An aspartate in a loop of the target, a lipocalin family protein from Flavobacterium, is hydrogen-bonded by two heavy-chain loops of the starting antibody Fv. All structures and outcomes here are computed, with each change judged from a predicted interface and none measured.

Target: MKKLFLLVATILSISFTGCSKDDDNSSSASQHELILGSWRFSQEGSIINGQEVLDSYDNAAPQCGFDYVEFRSSSEIKEYIYDTDINSNCMNFLNSGNWSLSGTNQLSITFDSSTTINEILVLNQTTLKVKYASGGVARIIVFNKI

Starting design: VH: EVQLQESGPSLVKPSQTLSLTCSVTGDSSDYGSWSWIRKFPGNKLEYMGYINIDGSAGYHPSLKSRISITRDTSKNQYYLQLNSVTTEDTATYYCASQSFNVWGAGTTVTVSS VL: DIVLTQSPATLSVTPGDSVSLSCRASQSIKDDLHWYQQKSHESPRLLIKYASELASGIPSRFSGSGSGTDFTLSINSVETEDFGMYFCQQFRMRRFTFGGGTKLEIK

Modelled complex:
Amino acid sequence: MKKLFLLVATILSISFTGCSKDDDNSSSASQHELILGSWRFSQEGSIINGQEVLDSYDNAAPQCGFDYVEFRSSSEIKEYIYDTDINSNCMNFLNSGNWSLSGTNQLSITFDSSTTINEILVLNQTTLKVKYASGGVARIIVFNKI
Amino acid sequence: EVQLQESGPSLVKPSQTLSLTCSVTGDSSDYGSWSWIRKFPGNKLEYMGYINIDGSAGYHPSLKSRISITRDTSKNQYYLQLNSVTTEDTATYYCASQSFNVWGAGTTVTVSS
Amino acid sequence: DIVLTQSPATLSVTPGDSVSLSCRASQSIKDDLHWYQQKSHESPRLLIKYASELASGIPSRFSGSGSGTDFTLSINSVETEDFGMYFCQQFRMRRFTFGGGTKLEIK
């Protein structure tokens, strides 16, 4: 489980699986409009032998809060990560970064001057699903709208 | 791109308060929190705590009774205060980004009478 | 706390040698491990992210592998600027901990 989503590695020009035919202008609401707001981490995993292998996202301290990201219209992204100290007191980590949409279904997210290129696989009113490369492995994160 | 620089006294007497400043320069707009780390003689690294851009902070429990991390957003400076120091607090002190991809140059503090 | 044990404590090599440095965690941390280099009188420098991802600006002779509890940093054909300390660091738990370090020194 990744408790620190603050740093996502940039992977040069890796072509992920062929993009969806619905990444054109036929969307009823723009990706920019749909992505705004808060999104809770729901599932994470990777592609193994051509298949997605996803597990439930493991929140370290669900009694303190569920980890989430917030996309703001100012292009700012916030990441909220909850944990506890050794005495079970709640801790939270807030990171601030920037996001942008470009090309066909490409979502760039920058934290601490490190940018990750994400391919949007699903984006609708309830679900954001992205794919990115890390260490030569395609990885997936699924978010649910809050 | 950001640069971090620690500043403060190089010598502090036992039982005094150690106060250090981390000055952040450059474009810090995509950074959301900052950490303090120290390296003891013998090369052991210890994470001390962090401060979020909203001013909330968290500390390693072994230091919680003595440590304070604060900020001045108008100066883009972050401060470490460690009370009641002993010779065991002799170390090189670093500030770093939360992902630890950017570190300051470090400042060596000796605690001795 | 999650204890990271690095071995060997010191590794003496000749420039051009290829080497491997070990980091073992006291419990599974999946791939939540970073590697750092610290040369004499310098601050730590991030080398490897998430056990295997090369950090920006780091030469390709550095690589990382492993997951769970056993991790390796490899340097293919050591260069003179590579001598110094190497640390692993876990971020599985927010109480971040560091390994004790491996000193890479010239033979």

That aspartate is Asp112. The antibody also covers the target's strand around Phe93 and Leu94. Numbering is sequential along each chain, and binder residues are labelled heavy-chain or light-chain.

## Heavy-chain Y31F + I53E

Q: Is the antibody a worse binder after heavy-chain Y31F + I53E?

A: No, it is predicted to bind far better. In CDR-H1, heavy-chain Phe31 gives up tyrosine's hydrogen bonds but still lies against the target's Asp112 and Ser113. In CDR-H2, heavy-chain Glu53 keeps isoleucine's contact with Leu94 and adds a salt bridge to Lys78 and a hydrogen bond to Ser96, despite the like-charged Glu76 nearby. Neither change can be credited alone. Both carry forward in the running best.

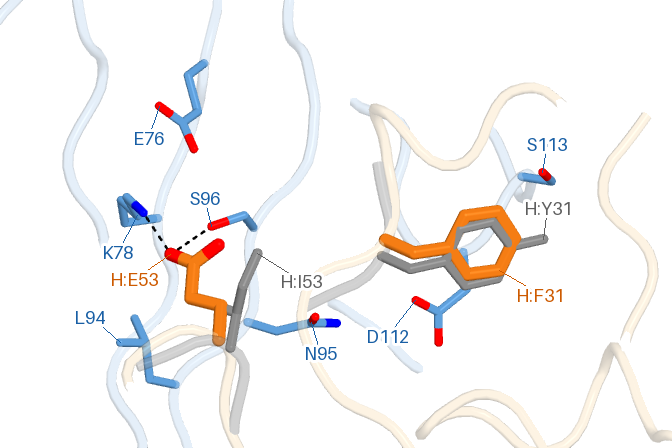
Heavy-chain Y31F + I53E near Lys78, Leu94, Asp112 and Ser113, with old side chains gray, new ones orange and target residues blue. Dashes in these pictures mark polar contacts in a single prediction; the text follows the consensus of the predictions, so the two can differ.

## Light-chain S56T

Q: What does light-chain S56T do to the strength of the complex?

A: Nothing notable, by prediction. The CDR-L2 serine has no consistent target contact, while threonine reaches the target's Ala9. That small contact seems to add little, and serine stays.

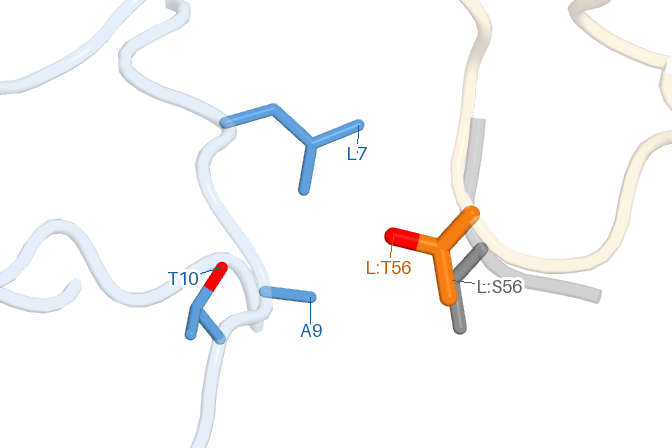
Light-chain S56T near the target's Leu7, Ala9 and Thr10.

## Light-chain M93K

Q: Does light-chain M93K give the target a stronger partner than the running best?

A: No, the modelled partner is equivalent. In CDR-L3, methionine only grazes the target's Asp83. Lysine brushes Asp83 and Ala60 without forming a salt bridge, so the running best stands.

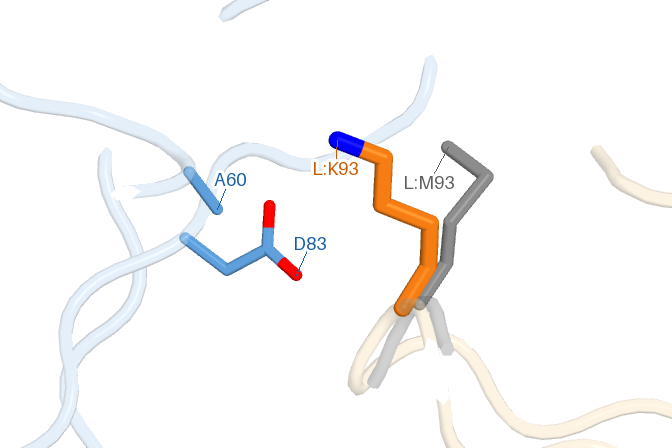
Light-chain M93K near the target's Ala60 and Asp83.

## Heavy-chain S97R + S99Q

Q: Would heavy-chain S97R + S99Q make a stronger or a weaker candidate?

A: A far weaker one, by prediction. Both CDR-H3 serines rest against the target's Asp112, and heavy-chain Ser99 hydrogen-bonds to it. The variant cannot be placed reliably on the target. Longer side chains may crowd this spot, though either change could be responsible. Both are dropped.

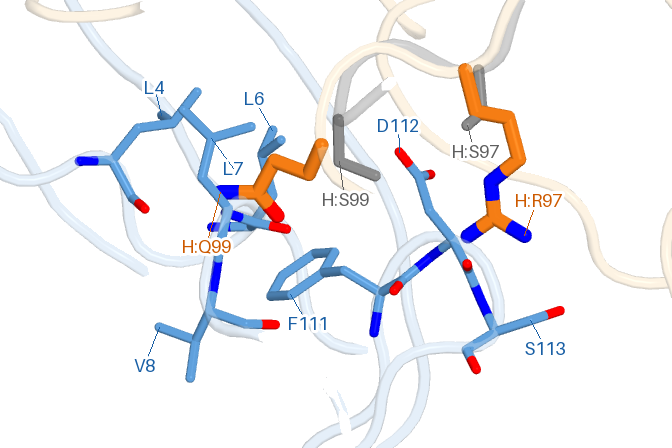
Heavy-chain S97R + S99Q laid onto the earlier pose, near the target's Leu6, Leu7 and Asp112.

## Light-chain F91W + R94M

Q: Does light-chain F91W + R94M outperform the running best?

A: No, predicted binding is on par. In CDR-L3, light-chain Trp91 reaches the target's Leu6, where phenylalanine has no steady contact. Light-chain Met94 keeps Asp83 and Phe93, trades Leu4 for Met91 and Asn92, and loses the backbone hydrogen bond to Asp83. Gains and losses may cancel, and neither change is kept.

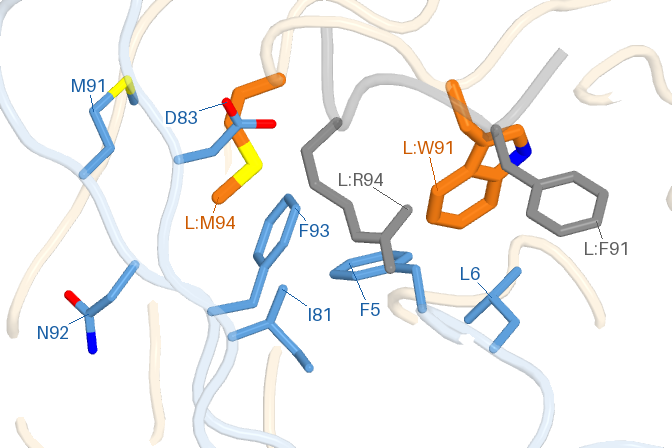
Light-chain F91W + R94M near the target's Leu6, Asp83, Met91 and Phe93.

## Heavy-chain S97T

Q: Tighter or looser binding after heavy-chain S97T?

A: Much looser, in the prediction. Serine sits against the target's Asp112, whereas threonine scarcely reaches it. Heavy-chain Ser33 also loses its backbone hydrogen bond to Asn95, and heavy-chain Asp54 its contact with Leu94. Even an extra methyl group may disturb how the loops sit. Serine stays.

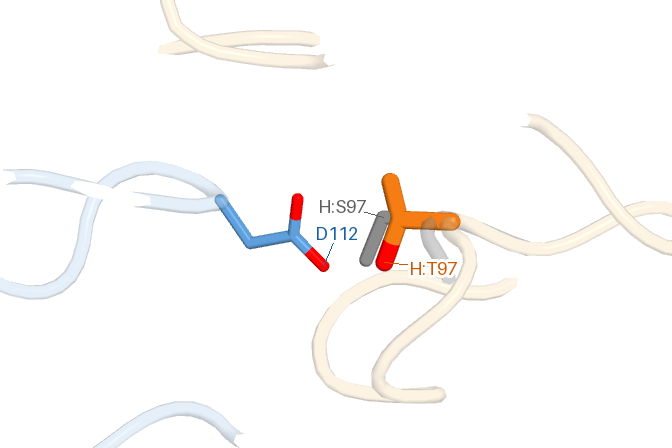
Heavy-chain S97T beside the target's Asp112.

## Heavy-chain E53T + light-chain R92Y

Q: Is the antibody a worse binder after heavy-chain E53T + light-chain R92Y?

A: Yes, it is predicted to bind worse, and in a different pose. Heavy-chain Thr53 gives up the target's Lys78 and Ser96, instead meeting Tyr80 and hydrogen-bonding to Asn92. In CDR-L3, light-chain Tyr92 rests on Met1, which arginine only skims. The two effects cannot be separated, and both changes are dropped.

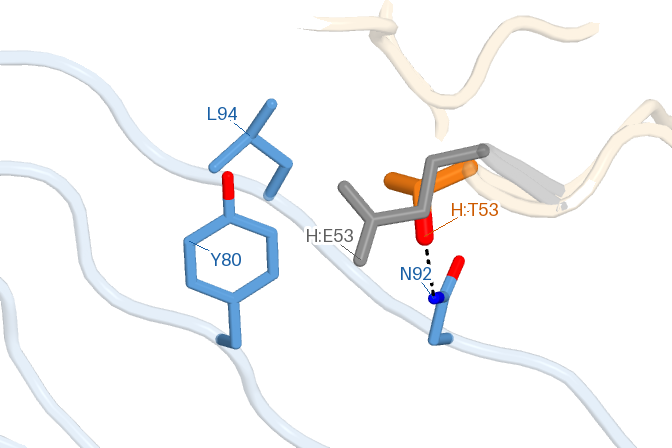
Heavy-chain E53T near the target's Tyr80, Asn92 and Leu94, with the old binder laid onto the new pose.

## Light-chain Y50L

Q: What does light-chain Y50L do to the strength of the complex?

A: It weakens the modelled complex. The CDR-L2 tyrosine lightly touches the target's Leu7, and leucine just brushes Ser134. Such faint contacts do not explain the decline, so tyrosine stays for unclear reasons.

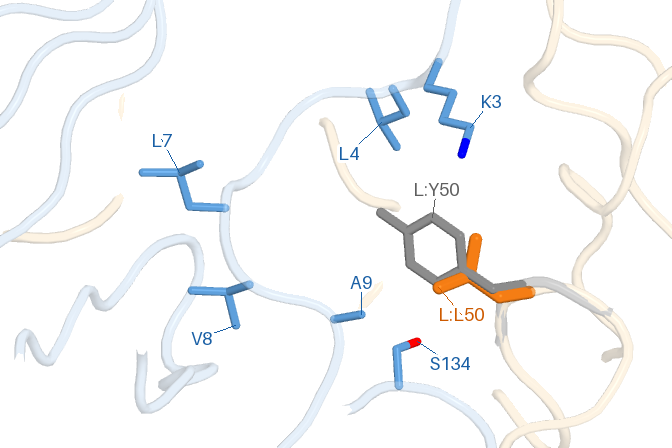
Light-chain Y50L near the target's Lys3, Leu7 and Ser134.

## Light-chain R95M

Q: Does light-chain R95M give the target a stronger partner?

A: Yes, a stronger one is predicted. The CDR-L3 arginine hydrogen-bonds to the backbone of the target's Thr84 and Asp85 and touches Ile86. Methionine gives these up but stays against Asp85 and reaches Met91. Nonpolar contact with Met91 may be worth more than those hydrogen bonds. This becomes the running best.

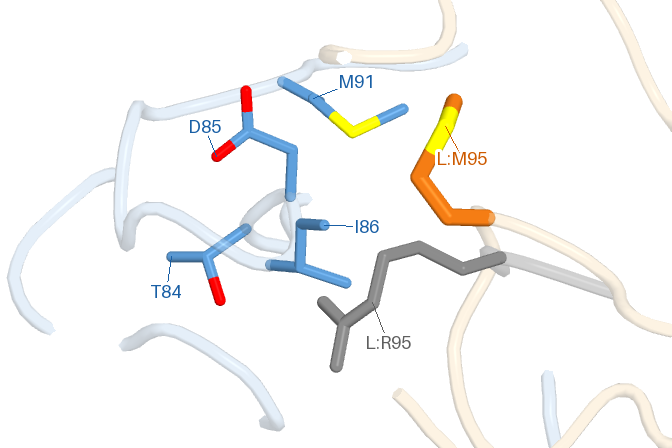
Light-chain R95M near the target's Thr84, Asp85, Ile86 and Met91.

## Heavy-chain D54E

Q: Would heavy-chain D54E make a stronger or a weaker candidate?

A: A much weaker one, the prediction suggests. Both acids touch the target's Leu94 from CDR-H2. With glutamate, however, heavy-chain Asn52 loses its contact with Phe93 and its hydrogen bond to the Leu94 backbone. The longer side chain may unsettle the loop, despite new contacts elsewhere. Aspartate stays.

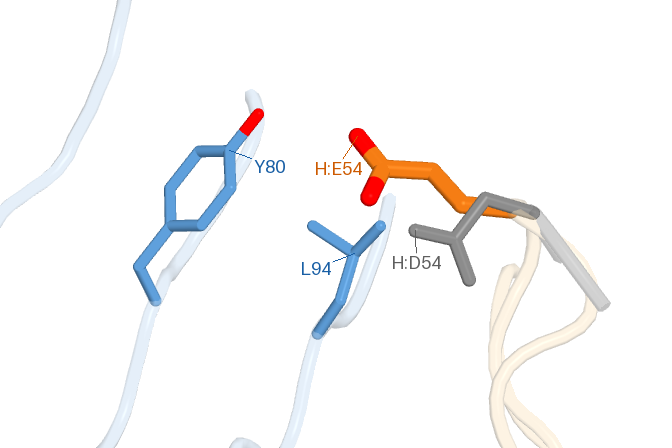
Heavy-chain D54E near the target's Tyr80 and Leu94.

## Heavy-chain S97Y

Q: Does heavy-chain S97Y outperform the running best?

A: No, its predicted binding falls far short. The serine now only grazes the target's Asp112, yet with tyrosine no dependable pose emerges. As with threonine, the position may lack room for anything larger. The change is dropped.

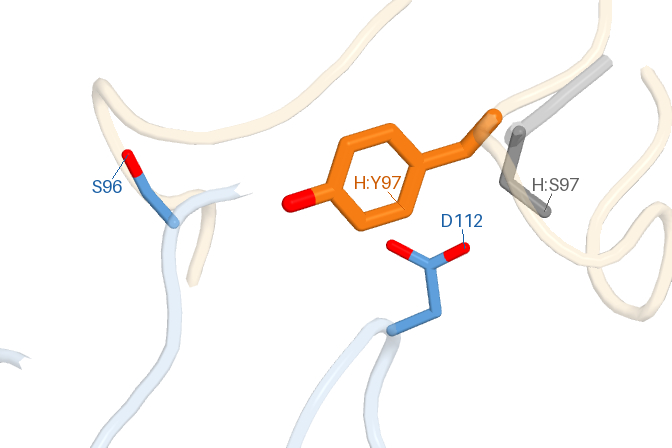
Heavy-chain S97Y laid onto the earlier pose, near the target's Ser96 and Asp112.

## Light-chain M93K with Met95

Q: Tighter or looser binding after light-chain M93K, now that R95M is in place?

A: Tighter, by prediction. Where methionine makes only glancing contacts, lysine forms a salt bridge with the target's Asp83 and a hydrogen bond to Thr84. Light-chain Arg92 also pairs with Asp58. The same change was neutral earlier, so removing light-chain Arg95 may have freed this acidic stretch for lysine. It joins the running best.

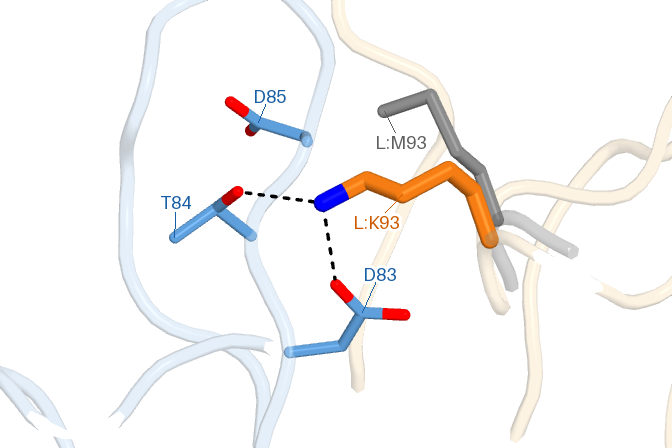
Light-chain M93K near the target's Asp83, Thr84 and Asp85.

## Heavy-chain Y50R

Q: Is the antibody a worse binder after heavy-chain Y50R?

A: Yes, it is expected to bind worse. The CDR-H2 tyrosine covers the target's Met91, Asn92 and Phe93 and hydrogen-bonds to the Asn92 backbone. Arginine keeps only Phe93 of these and bonds to the Leu94 backbone instead. A ring probably suits this largely nonpolar patch better than a charge. Tyrosine stays.

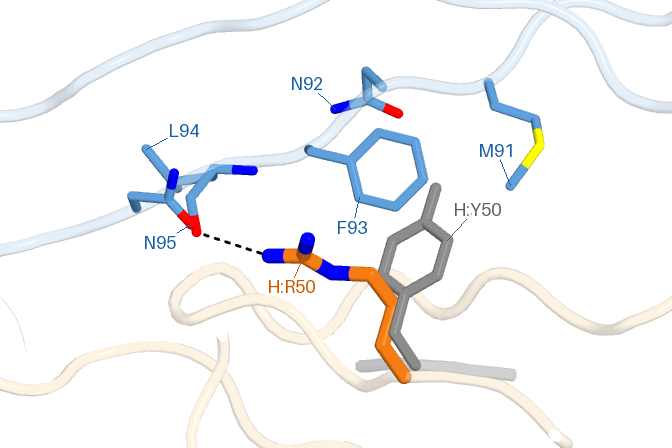
Heavy-chain Y50R near the target's Met91, Asn92, Phe93 and Leu94.

## Heavy-chain E53W

Q: What does heavy-chain E53W do to the strength of the complex?

A: It strengthens the predicted complex. Glutamate's salt bridge to the target's Lys78 and hydrogen bond to Ser96 go, as does its closeness to Glu76. Tryptophan spreads across Lys78, Tyr80, Leu94, Asn95 and Ser96 and hydrogen-bonds to the Asn95 backbone. Broad coverage apparently outweighs the charge pair, and the change carries forward.

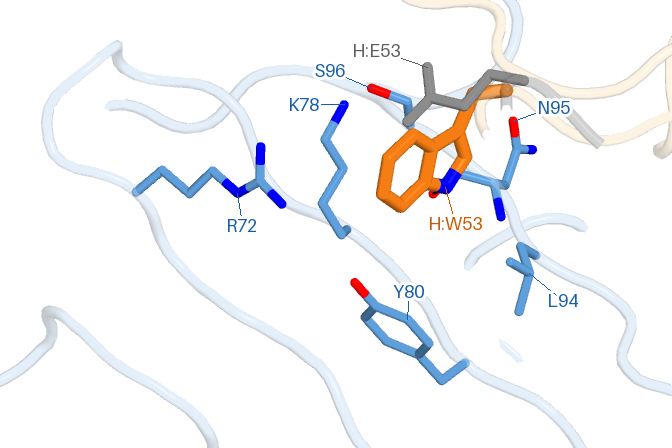
Heavy-chain E53W near the target's Lys78, Tyr80, Leu94, Asn95 and Ser96.

## Heavy-chain D54F

Q: Does heavy-chain D54F give the target a stronger partner?

A: No, a far weaker one is predicted. Aspartate rests on the target's Leu94, but the phenylalanine variant has no trustworthy pose. Since glutamate also fares badly, the loop may need a short side chain here. Aspartate stays.

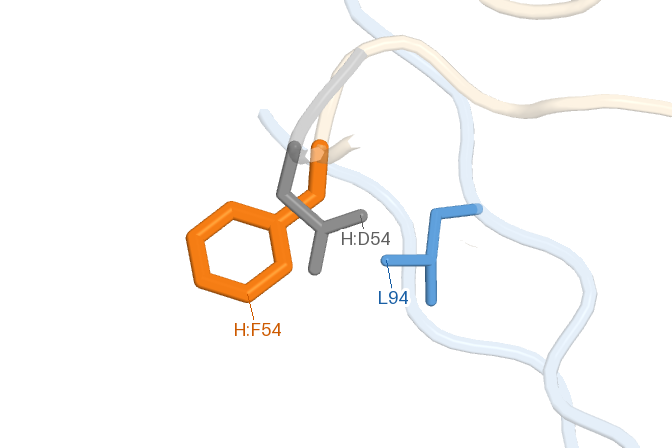
Heavy-chain D54F laid onto the earlier pose, beside the target's Leu94.

## What the target wants

The best design carries heavy-chain Y31F + I53W and light-chain M93K + R95M. It is predicted to bind far better than the start, with a confidently modelled interface.

Final design: VH: EVQLQESGPSLVKPSQTLSLTCSVTGDSSDFGSWSWIRKFPGNKLEYMGYINWDGSAGYHPSLKSRISITRDTSKNQYYLQLNSVTTEDTATYYCASQSFNVWGAGTTVTVSS VL: DIVLTQSPATLSVTPGDSVSLSCRASQSIKDDLHWYQQKSHESPRLLIKYASELASGIPSRFSGSGSGTDFTLSINSVETEDFGMYFCQQFRKRMFTFGGGTKLEIK

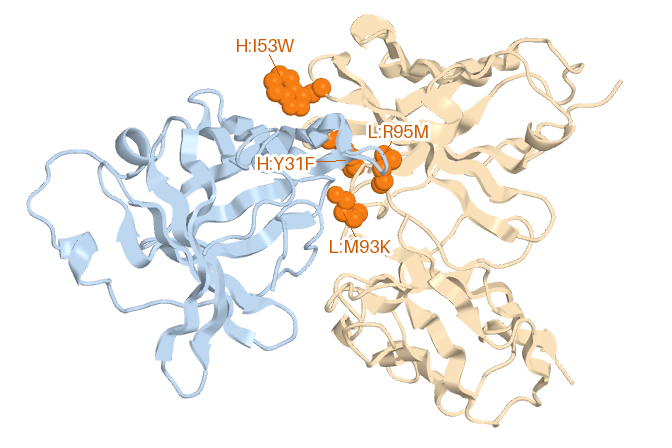
The final complex, with the target pale blue, the binder pale orange and side chains that differ from the start as orange spheres.

The predictions favor aromatic cover over the target's strands: heavy-chain Tyr50 on Met91 through Phe93, and heavy-chain Trp53 across Lys78, Tyr80 and Leu94. Around Asp112 they favor small heavy-chain Ser97, with hydrogen bonds from heavy-chain Asp30, Ser99 and Asn101. Near Asp83 they favor a positive light-chain Lys93, provided a nonpolar light-chain Met95 is there to meet Met91.

They disfavor enlarging heavy-chain Ser97 or Asp54, even conservatively, and replacing heavy-chain Tyr50 with arginine or light-chain Tyr50 with leucine.